# Mutations in a nanobody directed at an Asp23/Gls24 family protein

A loop proline, with acidic residues close by on either side, marked the binding site on the target, an Asp23/Gls24 family envelope stress response protein from a Tissierellia bacterium. The binder was a nanobody (VHH).

Target sequence: MSIIKNYKHGIHVISEEVIEEIAYKAASECYGVVDLSPKSAGSVRSLLKMDPSNRGVKIEIVDNCVNVTLFLILRYGVKVSVVARNVMDNVKYKIEDLLDIPVESVNVSIEGVSTGE

Starting binder sequence: QVQLQESGGGLVQPGGSLRLSCAASGLTYDILAMSWYRQAPGKERELVATTSSKYNTIQYADSVKGRFTISRDNAKNTVSLQMNSLKPEDTAVYYCNLRESLRYDADYYWGQGTQVTVSS

Folding the sequences together gives this model.
């Protein structure tokens, strides 16, 4: 699916993949975020065949507005609520700033913490 | 509280035109999008057209492309739907919808609907 931006003499078509990439990078650069990964609930083989967004970002375009869900792995010891809010703020900001498209929601699921160290 | 005032529905011959209008008041936050939906008897409500003029985004249902034009007057927070070349299958109740942008989510508001009837 895509967002279409309309101009007097043409259009810009912005794909889910572009939105996903920006959201992934914006979330990954936030302090306290180790990785983005959804937990597998079923067969790895089925997930690989059916879900190209195995990067821990889900984009839904509903009536030309963007909805983002992020699946975060956080660093052990961070304040979860603070990190989550910073991620949501940065993801929304980057999508709006870079693509200039309507973002309806940004949702976060904390999938785990890394004990690395 | 956000309120939506719709106008412009009515009875028209096939091939005719109507212009719907919807004015929003009581906003606390920015408008993310304003839209028109329709529901024919026995059918689900469907998107007709949506616009977010802040972002230069417009989408139409395939069944109305080239015939309907959505436009927005940002100064008055009003959205209009110019409906040309009307067909009997365009007969429905048309609803105005507004998405008010919150920090991480949006609130949805609906008008009461205006009847459009296209018959010979």
């Amino acid at each position: 699916m895509s967002i279409i931006k309309n101009y007097k003499h043409g259009i810009h078509v912005i794909s889910e993949e572009v939105i996903e990439e920006i959201a992934y990078k914006a979330a990954s650069e936030c302090y306290g975020v180790v990785d983005l990964s959804p937990k597998s609930a079923g067969s790895v083989r089925s997930l690989l065949k059916m879900d190209p967004s195995n990067r821990g970002v889900k984009i839904e375009i509903v009536d030309n507005c963007v909805n983002v869900t992020l699946f975060l792995i956080l660093r052990y010891g961070v304040k979860v609520s603070v990190v989550a809010r910073n991620v949501m703020d940065n993801v929304k900001y980057k999508i709006e700033d870079l693509l200039d498209i309507p973002v309806e929601s940004v949702n976060v699921s904390i999938e785990g913490v890394s004990t690395g160290e | 509280q956000v309120q939506l005032q719709e106008s412009g529905g009515g009875l028209v011959q096939p091939g005719g035109s109507l212009r719907l209008s919807c004015a929003a008041s009581g906003l606390t936050y920015d408008i993310l999008a304003m839209s028109w939906y329709r529901q024919a008897p026995g059918k689900e409500r469907e998107l007709v057209a949506t616009t977010s003029s802040k972002y230069n985004t417009i989408q139409y249902a395939d069944s109305v492309k080239g015939r309907f034009t959505i436009s927005r007057d940002n100064a008055k927070n009003t959205v209009s739907l110019q409906m040309n070349s009307l067909k009997p299958e365009d007969t429905a109740v048309y609803y105005c919808n507004l998405r008010e942008s919150l920090r991480y989510d949006a609130d949805y508001y609906w008008g009461q609907g205006t009847q459009v009837t296209v018959s010979s």

All structures, and every gain, loss or lack of change in binding, were computed rather than measured. Each trial mutated the best design so far, called the parent sequence, and was compared with it. Numbering ran sequentially along each chain, without an antibody scheme.

In the starting model, the binder's CDR1 and CDR2 loops met at the proline, target Pro102. Framework residues Tyr37 and Leu47 contacted target Asp63, while CDR3 reached target Glu104, the strand at Val106 and the helix bearing Asp89 and Lys92.

## Trial 1: p.Thr50His + p.Ser52Gln

The p.Thr50His + p.Ser52Gln variant was predicted to lose much of its affinity. In CDR2, Thr50 had grazed target Asp63 and Asn64, and Ser52 had grazed target Pro102. With both enlarged, the binder could not be placed reliably. Crowding was plausible, but neither mutation could be singled out.

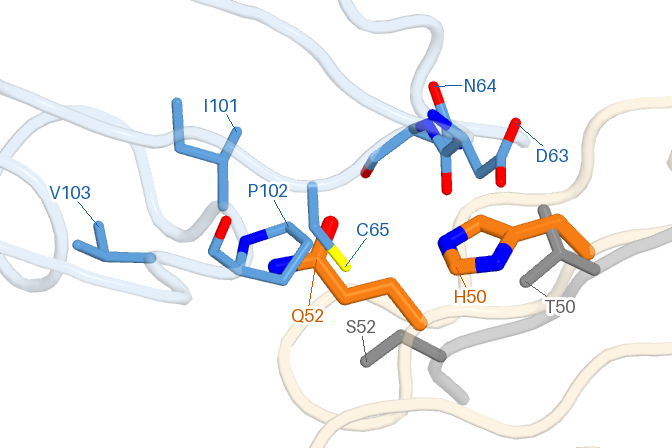
Close-up of p.Thr50His + p.Ser52Gln laid onto the parent pose, with old side chains gray, new ones orange, and target residues including Asp63, Asn64 and Pro102 blue. These views use one predicted model apiece and draw its polar contacts as dashes; the discussion ignores those that don't recur across predictions.

## Trial 2: p.Thr50Tyr

The predicted affinity conferred by p.Thr50Tyr trailed far behind that of the parent sequence. Replacing the small threonine beside target Asp63 and Asn64 was enough to leave the binding mode unresolved, which suggested too little room for a ring.

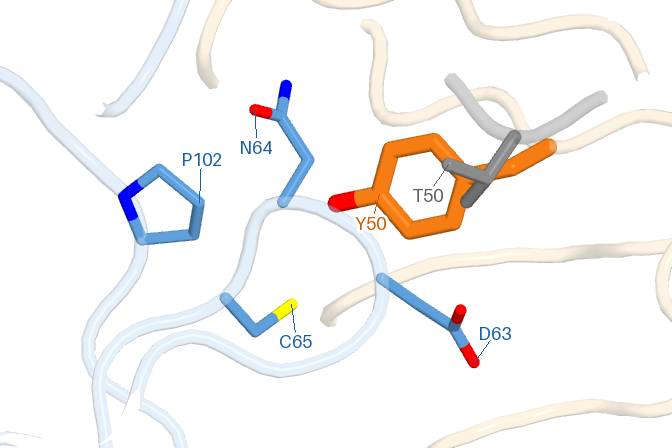
The p.Thr50Tyr mutation beside target Asp63, Asn64, Cys65 and Pro102.

## Trial 3: p.Leu102Phe

In terms of predicted binding, p.Leu102Phe was a step backward. The backbone of CDR3 Leu102 had hydrogen-bonded to target Lys92, whereas phenylalanine made no lasting contact. Binder Tyr104 also lost its hydrogen bond to target Asp89. New hydrogen bonds from binder Tyr55, Ser101 and Ala106 apparently did not compensate.

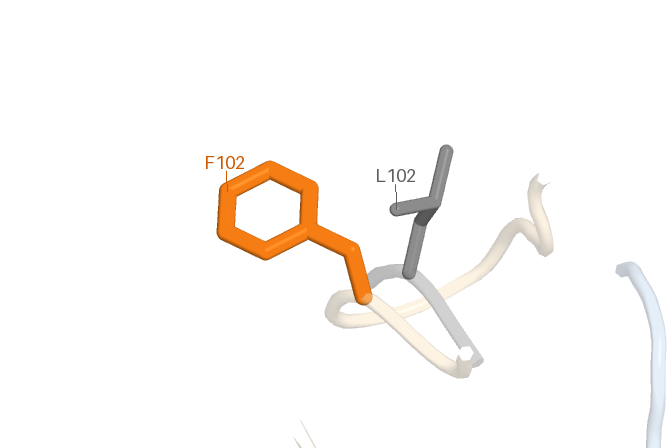
The p.Leu102Phe mutation, with no target residue near enough to be drawn.

## Trial 4: p.Leu32Arg + p.Asp105Ser

In the model, p.Leu32Arg + p.Asp105Ser appeared to leave the nanobody far worse at binding. CDR1 Leu32 had rested against target Cys65, Pro102, Val103 and Glu104, while CDR3 Asp105 only brushed target Glu104 and Ser105. No dependable complex emerged. Burying a charge in a largely nonpolar patch may have been costly, although that mutation was not isolated.

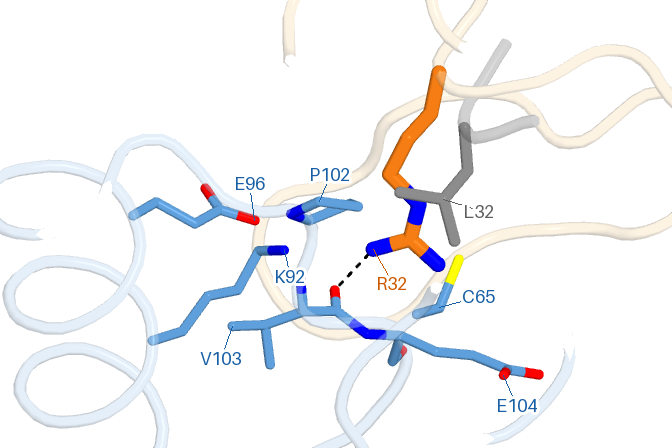
The p.Leu32Arg mutation among target Cys65, Pro102, Val103 and Glu104.

## Trial 5: p.Tyr108Val

Taken alone, p.Tyr108Val gave a variant expected to bind about as tightly as the parent sequence. CDR3 Tyr108 had lain against target Glu104 and hydrogen-bonded to it, while valine scarcely reached it. A new backbone hydrogen bond between binder Ala106 and that glutamate may have offset the loss. The starting design remained the parent sequence.

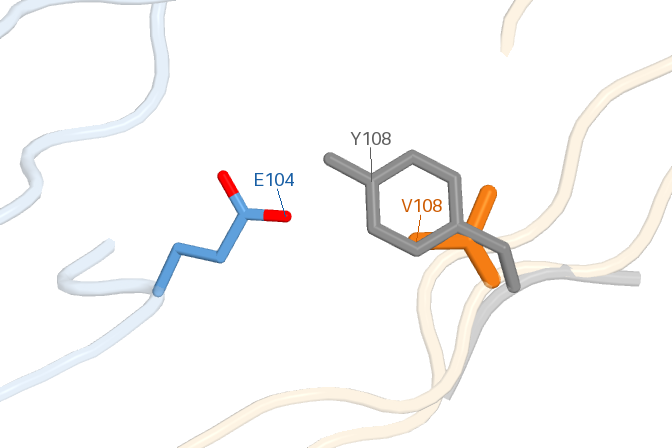
The p.Tyr108Val mutation next to target Glu104.

## Trial 6: p.Asp107Val + p.Tyr108Arg

Modeling suggested that, upon p.Asp107Val + p.Tyr108Arg, the binder gained affinity. Arg108 replaced the tyrosine's contacts with salt bridges to target Asp63 and Glu104, while binder position 107 made no stable contact before or after. Adding a positive charge and removing a negative one could each have suited this acidic surface, so the credit could not be divided. Both mutations were carried forward.

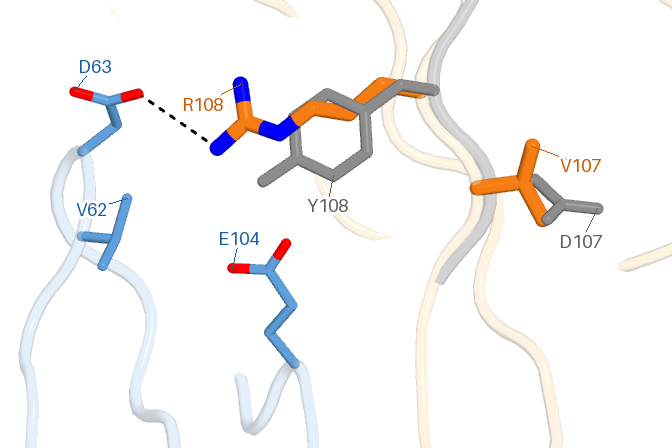
The p.Asp107Val + p.Tyr108Arg mutations with target Val62, Asp63 and Glu104.

## Trial 7: p.Thr50Val

The p.Thr50Val variant was predicted to lose affinity. Valine, similar in size to threonine but lacking its hydroxyl, touched target Asp63 and Asn64 just as lightly. The salt bridge to Asp63 passed from binder Arg108 to Arg99. The hydroxyl may have better suited this polar loop, but the direct contacts did not explain the loss.

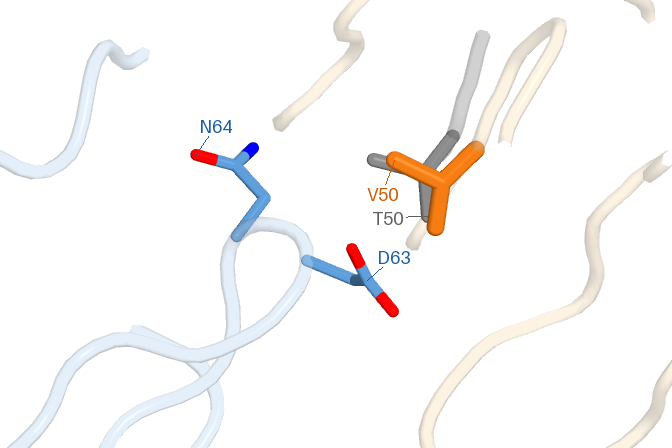
The p.Thr50Val mutation beside target Asp63 and Asn64.

## Trial 8: p.Asp105Glu

The computed affinity conferred by p.Asp105Glu roughly equaled that of the parent sequence. Both acidic side chains only skimmed target Glu104 and Ser105, so the extra length found no new partner. The mutation was not kept.

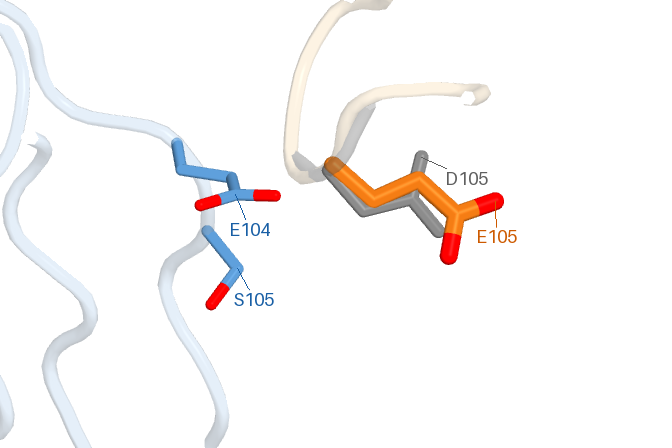
The p.Asp105Glu mutation near target Glu104 and Ser105.

## Trial 9: p.Thr50Lys + p.Ala106Asn

For predicted binding, p.Thr50Lys + p.Ala106Asn was a large step backward. CDR3 Ala106 had sat against target Glu104, and Thr50 at the edge of target Asp63 and Asn64. The variant had no reliable bound position. Lysine's length may have outweighed any attraction to Asp63, consistent with the other large replacements there, though Asn106 could also have contributed.

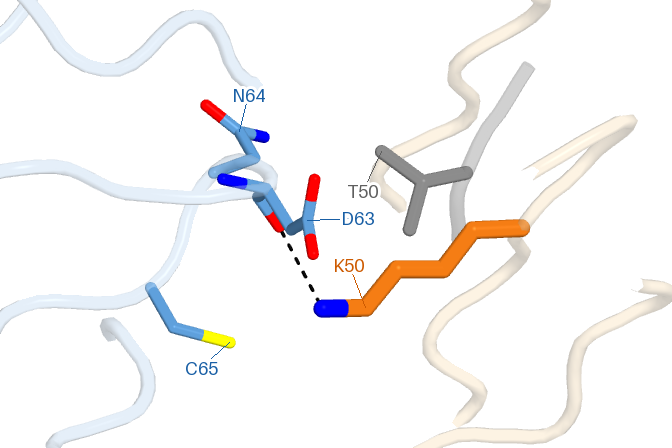
The p.Thr50Lys mutation with target Asp63, Asn64 and Cys65.

## Trial 10: p.Tyr55Arg

In the model, p.Tyr55Arg appeared to leave the nanobody better at binding. CDR2 Tyr55 had covered target Asp100, Ile101 and Pro102. Arginine instead formed a salt bridge with Asp100 and a backbone hydrogen bond to target Lys5, while binder Lys54 settled against target Glu96, Asp100 and Ile101. Charge pairing and this new packing probably outweighed the loss of the bridge between binder Arg108 and target Glu104. The mutation joined the parent sequence.

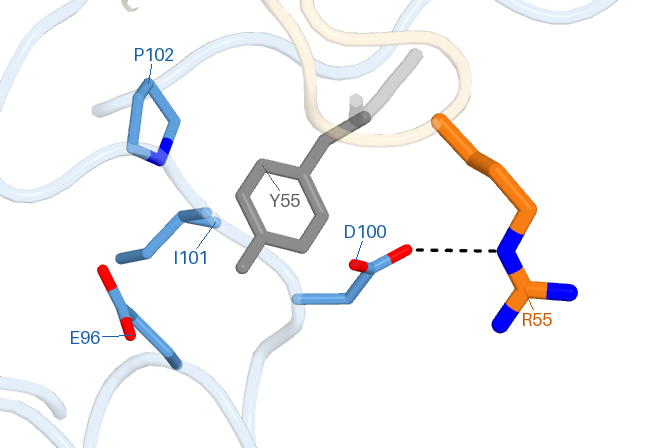
The p.Tyr55Arg mutation with target Glu96, Asp100, Ile101 and Pro102.

## Trial 11: p.Arg55Trp + p.Asn56Arg

The p.Arg55Trp + p.Asn56Arg variant was expected to bind far less tightly than the parent sequence. Tryptophan lay across target Glu96 and Asp100 through Pro102, but the Asp100 salt bridge, the bond to target Lys5 and much of binder Lys54's packing disappeared. Asn56 had paired backbones with target Asn6 and leaned on Tyr7, whereas Arg56 hardly met Asn6. Either set of losses could have mattered.

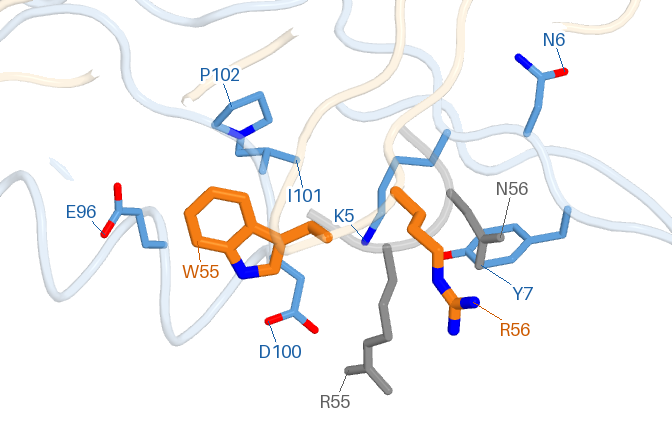
The p.Arg55Trp + p.Asn56Arg mutations with target Lys5, Asn6, Tyr7, Glu96 and Asp100.

## Trial 12: p.Leu32Gln

Modeling suggested that, upon p.Leu32Gln, the binder lost much of its affinity. Leucine had nestled against target Cys65, Pro102 and Glu104, and glutamine yielded no trustworthy arrangement. Together with the earlier arginine variant, this pointed to a need for a nonpolar side chain here.

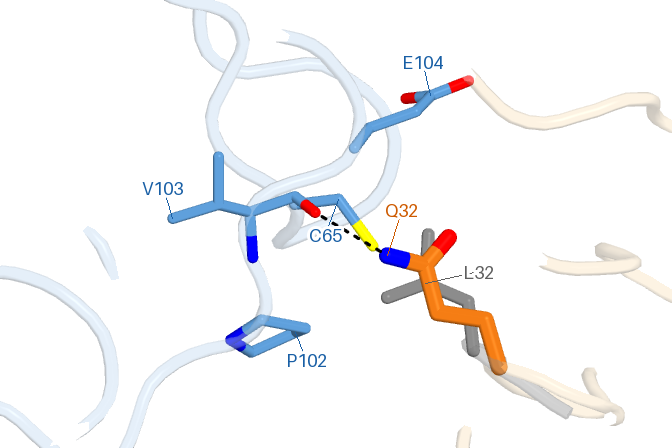
The p.Leu32Gln mutation among target Cys65, Pro102, Val103 and Glu104.

## Trial 13: p.Lys54Ser + p.Asn56Asp

The p.Lys54Ser + p.Asn56Asp variant was predicted to suffer a large loss of affinity. Serine kept none of Lys54's contacts with target Glu96, Asp100, Ile101 and Pro102. Asp56 preserved the backbone bond to target Asn6 but no longer rested on Tyr7. Reduced packing and a more negative CDR2 near acidic residues were both plausible causes.

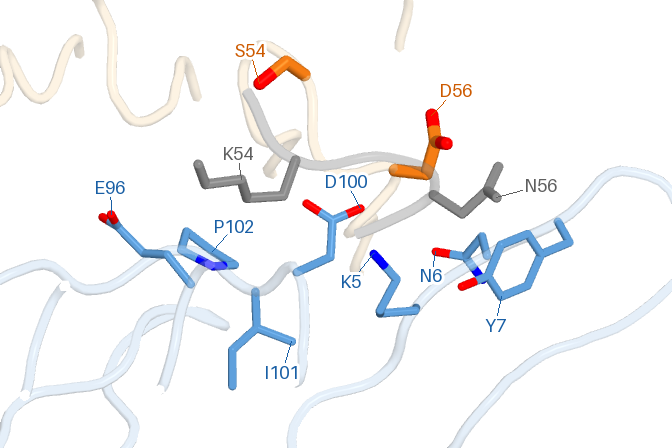
The p.Lys54Ser + p.Asn56Asp mutations with target Asn6, Tyr7, Glu96 and Asp100.

## Trial 14: p.Ser52Arg

The predicted affinity conferred by p.Ser52Arg fell far short of that of the parent sequence. Ser52 had fitted against target Pro102, and with arginine the complex could not be modeled with confidence. The space beside the proline was probably too small.

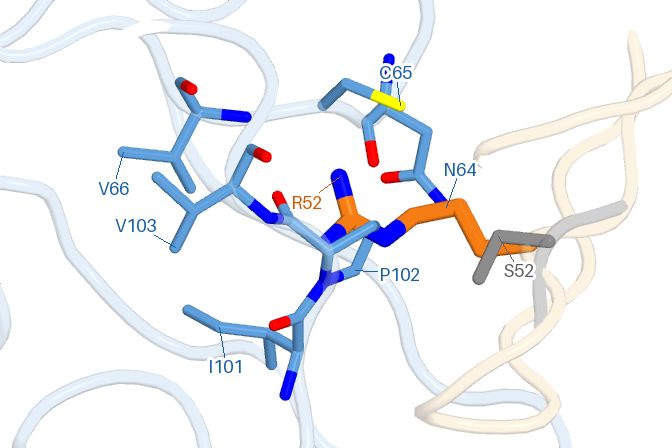
The p.Ser52Arg variant laid onto the parent pose, near target Asn64, Cys65, Ile101 and Pro102.

## Trial 15: p.Ser52Asn + p.Asp105Ser

In terms of computed binding, p.Ser52Asn + p.Asp105Ser was a major setback. Asn52 still contacted target Pro102, and Ser105 exchanged glancing contacts for a backbone hydrogen bond with target Glu104. These contacts did not explain the result, although each mutated position had featured in earlier large losses.

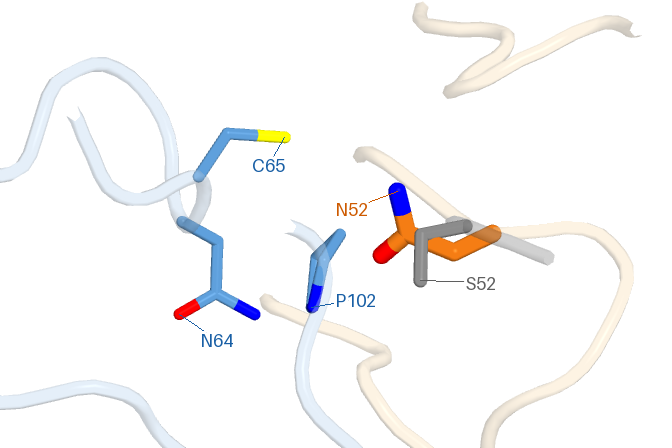
The p.Ser52Asn mutation beside target Asn64, Cys65 and Pro102.

## Trial 16: p.Tyr104Met

In the model, p.Tyr104Met appeared to leave the nanobody worse at binding. CDR3 Tyr104 had lain along target Arg85, Met88 and Asp89, hydrogen-bonding to the aspartate. Methionine still met this helix and kept the backbone pairing with target Val106, but lacked the Arg85 contact and the Asp89 hydrogen bond. The tyrosine's ring and hydroxyl therefore seemed useful.

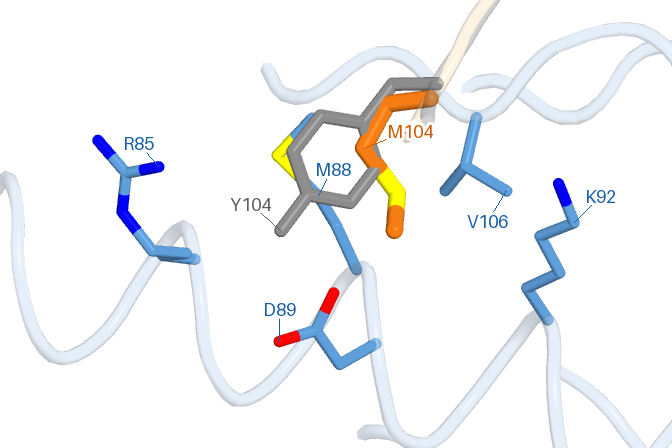
The p.Tyr104Met mutation with target Arg85, Met88, Asp89, Lys92 and Val106.

## The resulting design and the target's preferences

The best design carried p.Tyr55Arg + p.Asp107Val + p.Tyr108Arg and was predicted to bind far better than the starting nanobody, with a confidently modeled interface.

Final binder sequence: QVQLQESGGGLVQPGGSLRLSCAASGLTYDILAMSWYRQAPGKERELVATTSSKRNTIQYADSVKGRFTISRDNAKNTVSLQMNSLKPEDTAVYYCNLRESLRYDAVRYWGQGTQVTVSS

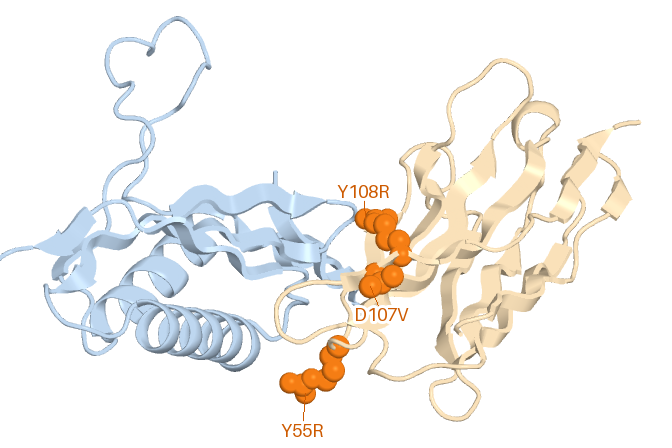
The whole final complex, with the target pale blue, the binder pale orange and side chains that differ from the start as orange spheres.

The predictions favored positive side chains facing the target's acids. Binder Arg55 paired with target Asp100, Arg108 with Asp63, Arg99 with Glu104 and Arg103 with Asp89, although the last two arginines were never mutated. Binder Lys54 lay against target Glu96 and Asp100. An extra salt bridge was not sufficient, however, since several poorer variants regained the one between binder Arg108 and target Glu104.

The models also favored nonpolar Leu32 against the target's proline patch, aromatic Tyr104 on its helix, Asn56 along its N-terminal strand, and leucine over phenylalanine at binder position 102. Small hydroxyl-bearing residues fared best at binder positions 50 and 52. The predictions argued against enlarging either of those, making position 32 polar or charged, or removing positive charge from CDR2, though the last was tested only alongside mutations of Asn56.